# Reading a nanobody interface, side chain by side chain

The surface this nanobody covers is made of helices and adjoining loops, with acidic side chains set among hydrophobic ones. It belongs to an ABM domain-containing protein from the Terrabacteria group.

Target: MYARITVLEWKMGQKHEGMEEMLQLLRDRIVPTAKLQQGFKGFLGLLDRREGKAMAITLWEMETDLQASEVSGYYRAQLAELVPLSDLYTTPPYREVYEVIVQE

Starting nanobody: EVQLVESGGGLVQPGGSLRLSCVGSGRIESIFSMGWYRQAPGQEPEFLARIYSLGSKIYADSVKGRFTISRDLAKSTVYLQMDYLKPEDTAVYYCNARLRGSFEDAWGQGTQVTVSS

Backbone model:
């Protein structure tokens, strides 16, 4: 099982701005589309309010499923959903990939 | 497609006020947020304010407390109320829309604001 982490860092004076906008985007567009992808196994949205950092974690059955989600243009389309909120970020969203070694 | 048309620019004295309007047309349902930018000759464009679909607002520090963004959803119009204007606020002001699920923005043609005695 593999995880892709998309990391967002908020501007200091805007940590609470756009939270409702982000939650609606996740609920209405990002999560429903992710559920349709081959090998999709779960989604976690994480928030550190103190540091202004958020992570969207998608779980994939196989590494090849994660890779296919990128080659197909699915991941690029999900990043496009985040662009309208880009004034709130200190940096562009960035991607990390990990093998899941433990899940309970 | 989305089209944006700004209005309300002009000449104003220091300390004065002006309200800019931006009317959106076309596929306005695709708009996620609308904002204002300005550019003076020989300078980089400057972000001023943005209002998001659920009503959240952000402001640049340089205009916070003097400028107010607002909207009329029924008219597909966004406003920038500018108070206590200074000569440094002289610029072309642009309306911007960010579109759902897109890397591309829509831009207006700009409206000139001149602050001088």
């Amino acid at each position: 099982m593999y995880a892709r982490i998309t990391v967002l860092e908020w501007k200091m004076g805007q940590k609470h701005e756009g939270m409702e906008e982000m939650l609606q985007l996740l609920r209405d567009r990002i999560v429903p589309t992710a559920k349709l992808q081959q090998g999709f196994k779960g989604f976690l949205g994480l928030l550190d309010r103190r540091e202004g950092k958020a992570m969207a974690i998608t779980l994939w059955e196989m590494e090849t499923d994660l890779q296919a989600s990128e080659v197909s243009g699915y991941y690029r389309a999900q990043l496009a959903e985040l662009v309208p909120l880009s004034d709130l970020y200190t940096t562009p969203p960035y991607r990390e990939v990990y093998e899941v070694i433990v899940q309970e | 497609e989305v089209q944006l048309v700004e209005s309300g620019g002009g000449l104003v004295q220091p300390g004065g006020s002006l309200r800019l309007s931006c009317v959106g047309s076309g596929r306005i349902e695709s708009i996620f947020s609308m904002g204002w930018y300005r550019q003076a000759p020989g300078q980089e464009p400057e972000f001023l304010a943005r209002i998001y679909s659920l009503g959240s607002k952000i402001y640049a520090d340089s205009v916070k407390g003097r400028f107010t963004i607002s909207r009329d959803l029924a008219k597909s119009t966004v406003y920038l109320q500018m108070d206590y204007l200074k000569p440094e606020d002289t610029a072309v002001y642009y309306c911007n829309a960010r579109l759902r699920g897109s890397f591309e923005d829509a831009w207006g043609q700009g409206t000139q604001v001149t602050v001088s005695s």

Numbering runs sequentially along each chain, without an antibody numbering scheme. All structures and outcomes here are computed, and nobody has measured binding. Each variant changes the nanobody and is compared with the reference, the best design so far.

## Phenylalanine 32 to tryptophan, glycine 55 to tyrosine

Problem: In CDR1, Phe32 rests against the target's Pro84 and Leu85. In CDR2, the backbone of Gly55 hydrogen-bonds to target Glu21. What happens when both grow?

Solution: The modelled interaction gets weaker, and the nanobody has no reliable placement. Either larger side chain may crowd the interface.

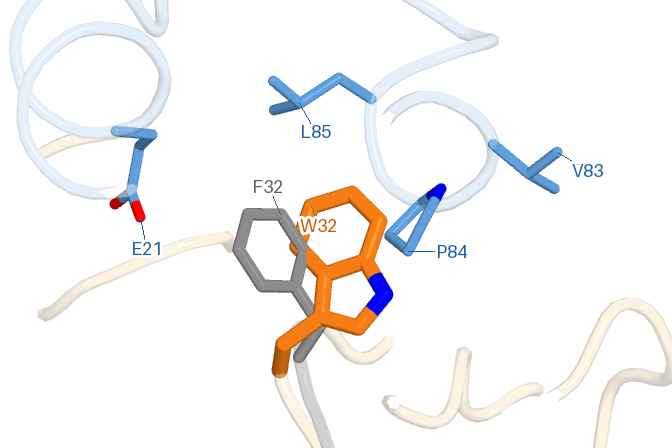
Phenylalanine 32 to tryptophan, overlaid on the reference near Glu21, Pro84 and Leu85, with the old side chain gray, the new orange and target residues blue. Only one of the repeated predictions is pictured each time, with dashes for its possible hydrogen bonds; a bond that most other predictions lack is treated as absent in the text.

## Serine 56 to threonine

Problem: Ser56, in CDR2, lies against target Glu21. Does an added methyl group matter?

Solution: The score is essentially unchanged, so the reference stays. Thr56 hydrogen-bonds to Glu21 through backbone and side chain, but the binder's Ser53 loses its bond there, perhaps cancelling the gain.

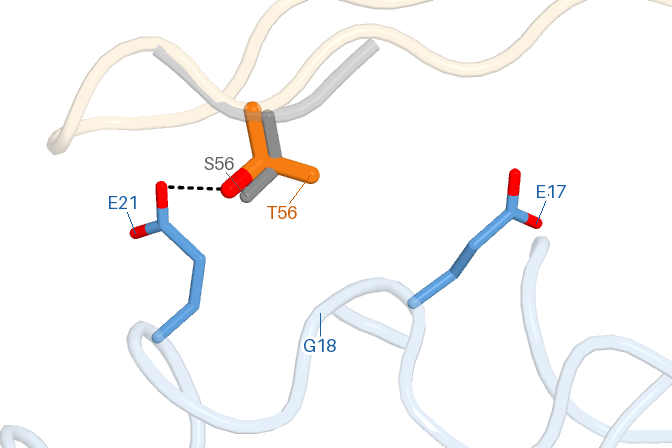
Serine 56 to threonine, near target Glu17, Gly18 and Glu21.

## Serine 33 to histidine, tyrosine 59 to leucine

Problem: Ser33 in CDR1 grazes target Pro84, while Tyr59 in CDR2 has no lasting partner. How freely can they vary?

Solution: This variant is inferior by the score, with an uncertain binding position. Such sparse contacts leave the loss unexplained.

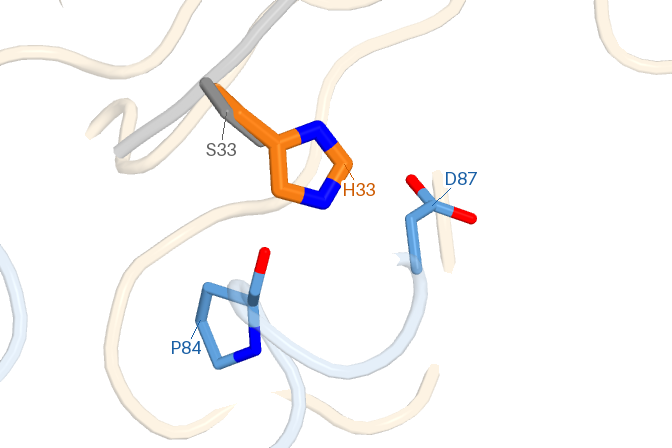
Serine 33 to histidine, overlaid on the reference near target Pro84 and Asp87.

## Isoleucine 58 to glutamine

Problem: Ile58, in CDR2, touches the target's Glu17, Asp87 and Leu88. How does a polar amide fare here?

Solution: It is expected to be a weaker binder, and no dependable complex emerges. Leu88 probably prefers a hydrophobic neighbour.

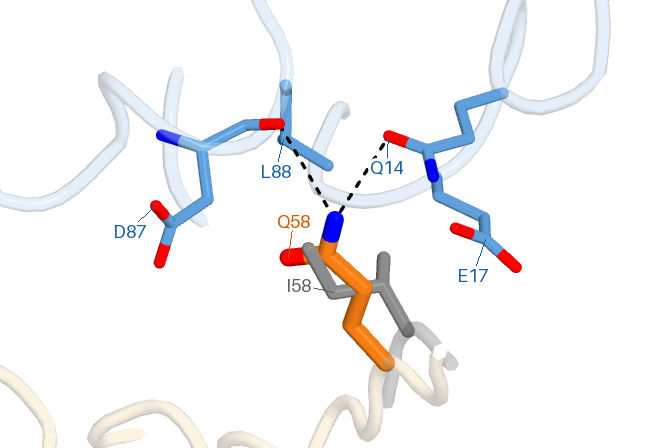
Isoleucine 58 to glutamine, near target Glu17, Asp87 and Leu88.

## Tyrosine 52 to leucine

Problem: Tyr52, in CDR2, meets the target's Glu21, Leu85 and Leu88. What follows from trading its ring for a branched chain?

Solution: The modelled interaction gets stronger, and this variant becomes the reference. Leu52 still meets Glu21 and Leu85, and the binder's Phe32 now reaches Glu21. Binder Ser53 loses its bond to Glu21, and Ile58 leaves Asp87. The smaller side chain may let the loops settle more comfortably.

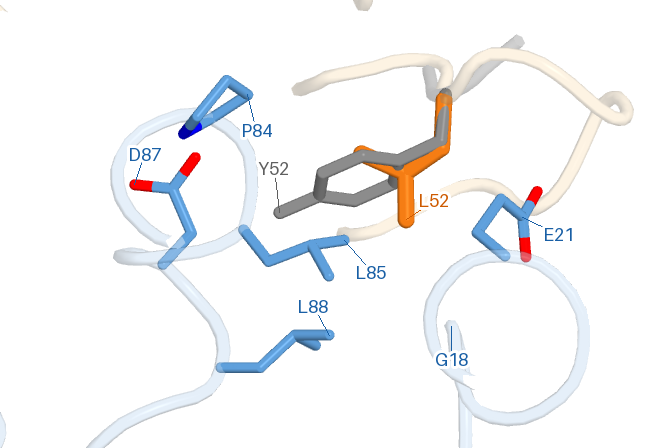
Tyrosine 52 to leucine, near target Glu21, Leu85 and Leu88.

## Glycine 55 to histidine, arginine 100 to lysine

Problem: Gly55 now only brushes target Glu21, as Arg100 in CDR3 does target Arg29. What do a ring and a different cation bring?

Solution: A much weaker binder is expected, with no trustworthy pose. Position 55 may need glycine's flexibility, though lysine could also be responsible.

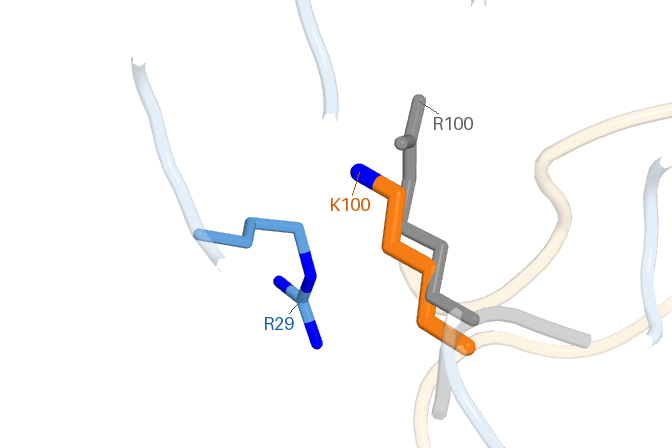
Arginine 100 to lysine, overlaid on the reference near target Arg29.

## Leucine 54 to phenylalanine, arginine 100 to lysine

Problem: Leu54, in CDR2, nestles against the target's Glu20, Glu21 and Gln24, its backbone bonding to Glu21. Arg100 skims target Arg29. How does this pairing do?

Solution: By the score it is far inferior, and its placement is unresolved. The ring may fit poorly against the helix, but lysine again confounds the reading.

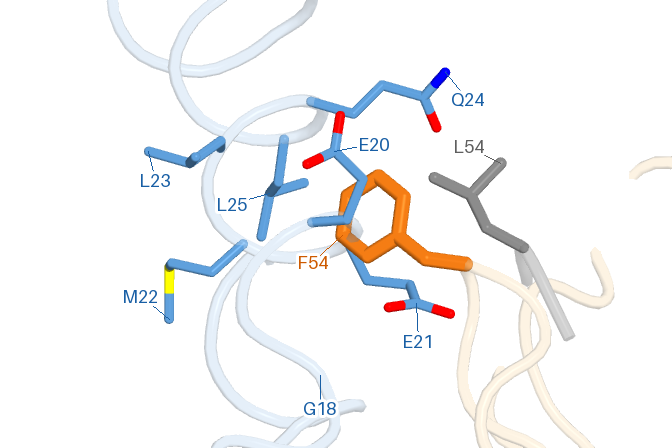
Leucine 54 to phenylalanine, overlaid on the reference near target Glu20, Glu21 and Gln24.

## Glycine 101 to phenylalanine

Problem: Gly101, in CDR3, lightly touches the target's Arg29, Ala80 and Glu81. What does a large side chain do here?

Solution: The modelled interaction gets much weaker, with no convincing arrangement of the chains. The loop probably needs glycine's small size or backbone freedom.

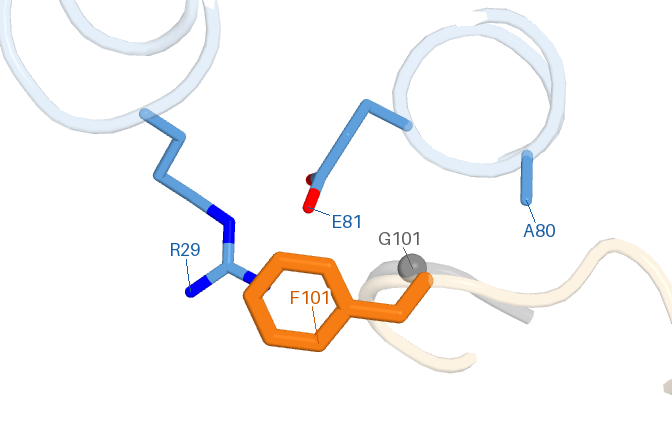
Glycine 101 to phenylalanine, overlaid on the reference near target Arg29, Ala80 and Glu81.

## Phenylalanine 32 to threonine, leucine 54 to isoleucine

Problem: Phe32 spans the target's Glu21, Pro84 and Leu85, and Leu54 covers its Glu20, Glu21 and Gln24. How do beta-branched replacements compare?

Solution: They are expected to make a far weaker binder, which the model cannot place reliably. Threonine offers less hydrophobic surface and isoleucine a different shape, and either could spoil the fit.

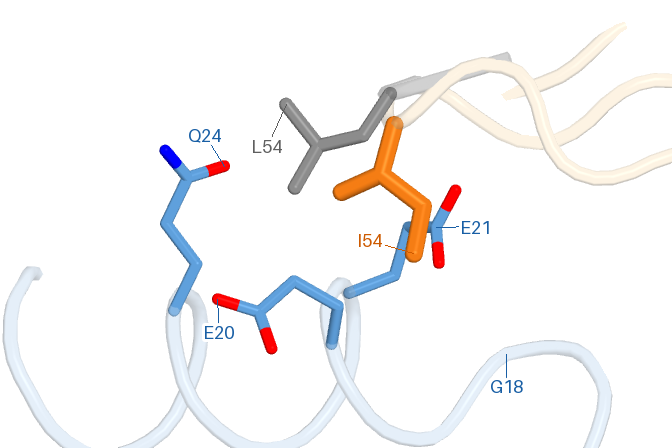
Leucine 54 to isoleucine, overlaid on the reference near target Glu20, Glu21 and Gln24.

## Serine 33 to glycine, serine 56 to threonine

Problem: Ser33 grazes target Pro84, and Ser56 now hydrogen-bonds to target Glu21 through backbone and side chain. What if one shrinks while the other grows?

Solution: The modelled interaction gets much stronger, and both changes enter the reference. Gly33 has no stable partner, while Thr56 keeps the Glu21 bonds. The binder's Arg98 gains hydrogen bonds to the backbone of target Val83 and Pro84, possibly because glycine makes room. Threonine alone was neutral, but on an earlier reference, so the credit remains unassigned.

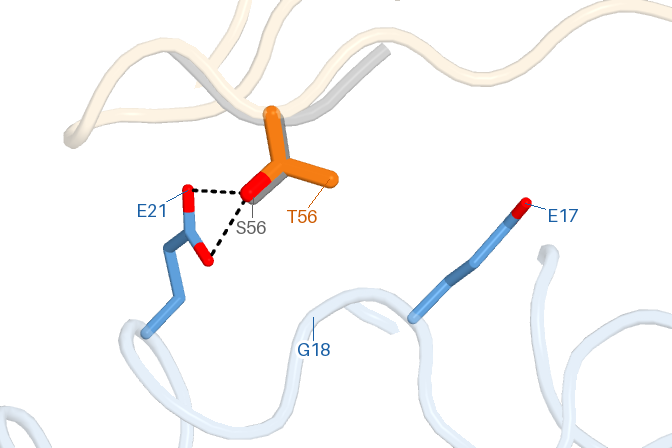
Serine 56 to threonine, beside target Glu17, Gly18 and Glu21.

## Leucine 99 to isoleucine, arginine 100 to tyrosine

Problem: In CDR3, Leu99 makes glancing contact with target Pro84, and Arg100 with target Arg29. What comes of an isomer and an aromatic ring?

Solution: The variant is superior by the score and takes over as reference. Ile99 stays peripheral, while Tyr100 lies against the target's Leu25 and Arg29 and hydrogen-bonds to its Gln24. Binder Ser53 also bonds to Gln24, and Leu52 leaves Leu85. Tyrosine plausibly adds packing and removes repulsion between arginines, though neither change is tested alone.

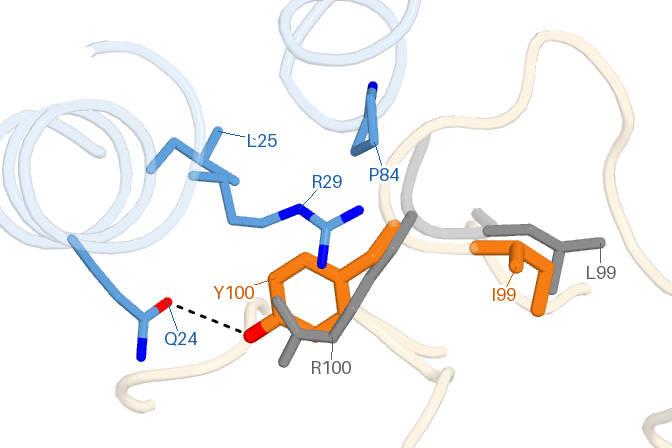
Leucine 99 to isoleucine and arginine 100 to tyrosine, near target Gln24, Leu25, Arg29 and Pro84.

## Isoleucine 99 to proline

Problem: Ile99 hardly meets target Pro84. Does its identity matter?

Solution: A much weaker binder is expected, although Pro99 keeps the same faint contact. Proline restricts the backbone and lacks an amide hydrogen, so it may disturb CDR3 itself.

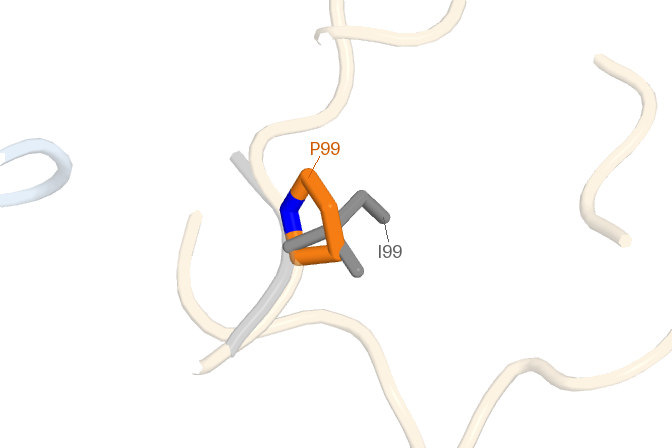
Isoleucine 99 to proline, with no target residue close enough to draw.

## Leucine 52 to tyrosine, arginine 98 to lysine

Problem: Leu52 touches target Glu21. In CDR3, Arg98 rests on target Pro84, forms a salt bridge with Asp87, and hydrogen-bonds to Ser86 and the Val83 and Pro84 backbone. How do these replacements fare?

Solution: The modelled interaction gets weaker. Tyr52 adds Leu85 contact and a hydrogen bond to Asp87, but Lys98 loses the salt bridge and both backbone bonds. Lysine probably cannot reproduce arginine's broad bonding pattern, though tyrosine, already inferior to leucine here, may share the blame.

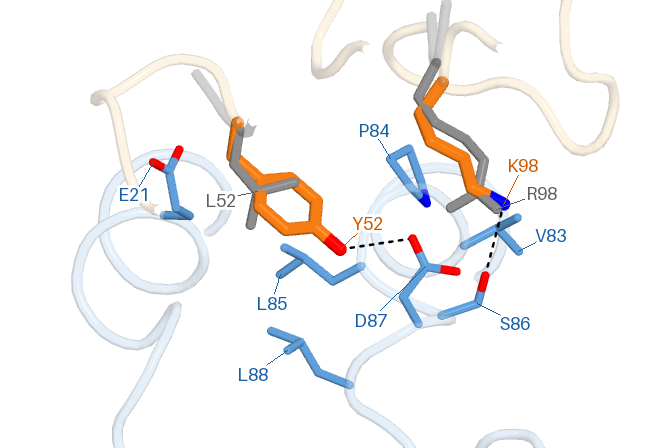
Leucine 52 to tyrosine and arginine 98 to lysine, near target Glu21 and Val83 through Leu88.

## Leucine 52 to tyrosine, glycine 101 to arginine

Problem: Leu52 lies on target Glu21, and Gly101 skirts the target's Arg29, Ala80 and Glu81. What happens with a ring at one and a positive charge at the other?

Solution: The result is far inferior by the score, and its pose is unreliable. Arginine could pair with Glu81, but it also brings bulk near Arg29, and tyrosine may add to the cost.

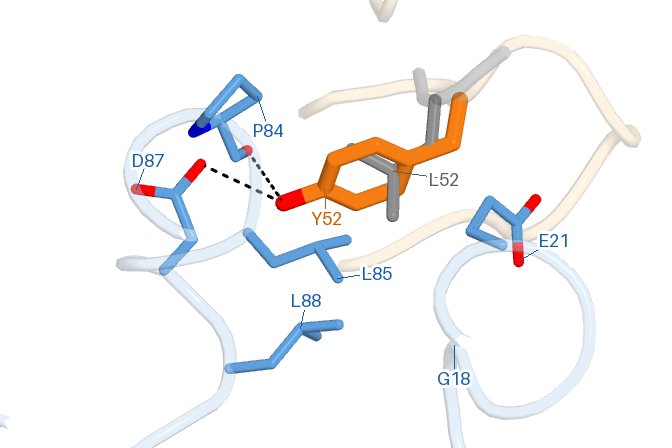
Leucine 52 to tyrosine, overlaid on the reference near target Glu21, Leu85 and Asp87.

## Phenylalanine 32 to isoleucine, leucine 54 to arginine

Problem: Phe32 now contacts the target's Glu21, Leu25, Pro84 and Leu85, while Leu54 sits by its Glu20, Glu21 and Gln24. How do a smaller hydrophobe and a cation compare?

Solution: The modelled interaction gets far weaker, leaving no credible pose. Lost packing at either position may outweigh any attraction to the glutamates.

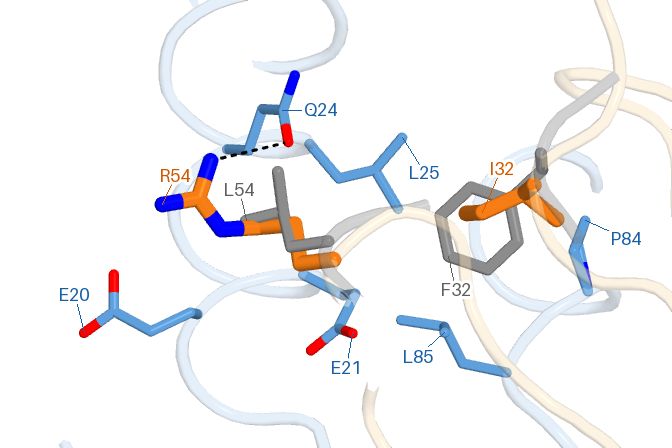
Phenylalanine 32 to isoleucine and leucine 54 to arginine, overlaid on the reference near target Glu20, Glu21, Pro84 and Leu85.

## Threonine 56 to serine, serine 102 to threonine

Problem: Thr56 hydrogen-bonds to target Glu21, and Ser102 in CDR3 brushes the target's Ala80 and Val83. What does moving a methyl group between them do?

Solution: This is expected to be a much weaker binder. Both positions keep their contacts, and binder Tyr59 even gains a backbone hydrogen bond to target Gln14, so the contacts offer no explanation.

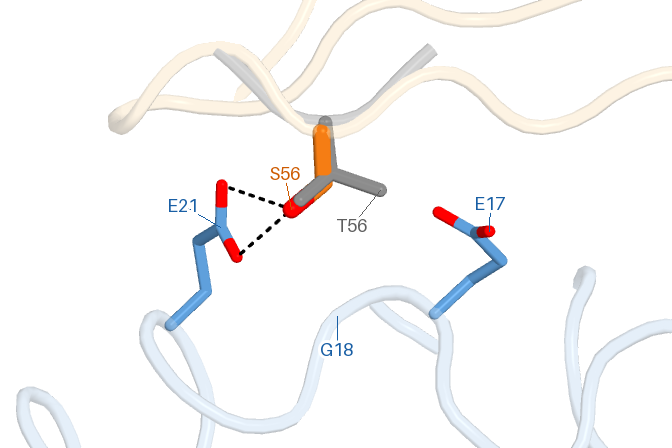
Threonine 56 to serine, near target Glu17, Gly18 and Glu21.

## What this target wants

The best design carries Gly33, Leu52, Thr56, Ile99 and Tyr100. It is far superior to the start by the score, and its interface is predicted with confidence.

Final nanobody: EVQLVESGGGLVQPGGSLRLSCVGSGRIESIFGMGWYRQAPGQEPEFLARILSLGTKIYADSVKGRFTISRDLAKSTVYLQMDYLKPEDTAVYYCNARIYGSFEDAWGQGTQVTVSS

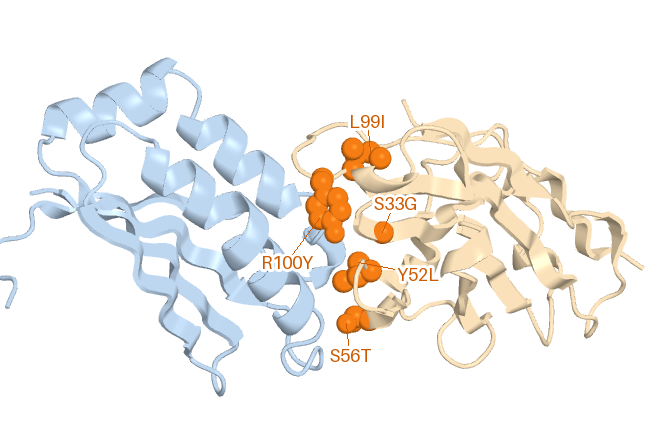
The final complex, with the target pale blue, the binder pale orange and the changed side chains as orange spheres.

Along the target helix bearing Glu21, the predictions favor leucines at binder positions 52 and 54, hydrogen bonds from Ser53 and Thr56, and a tyrosine at 100 that reaches Gln24, Leu25 and Arg29. Binder Phe32 bridges this helix and the target's Pro84 and Leu85.

Around target Asp87, they favor the binder's Arg50 and Arg98 for salt bridges, with framework Phe47 alongside and hydrophobic Ile58 against target Leu88. Binder Phe103 covers the target's Arg76, Leu79, Ala80 and Val83. Positions 47, 50, 53 and 103 are never varied, so their roles rest on contacts alone.

The predictions disfavor glutamine at 58, proline at 99 and bulk at 101. Less certainly, because these changes come in pairs, they favor glycine at 33 and 55 and argue against replacing Phe32, Leu54 or Arg98.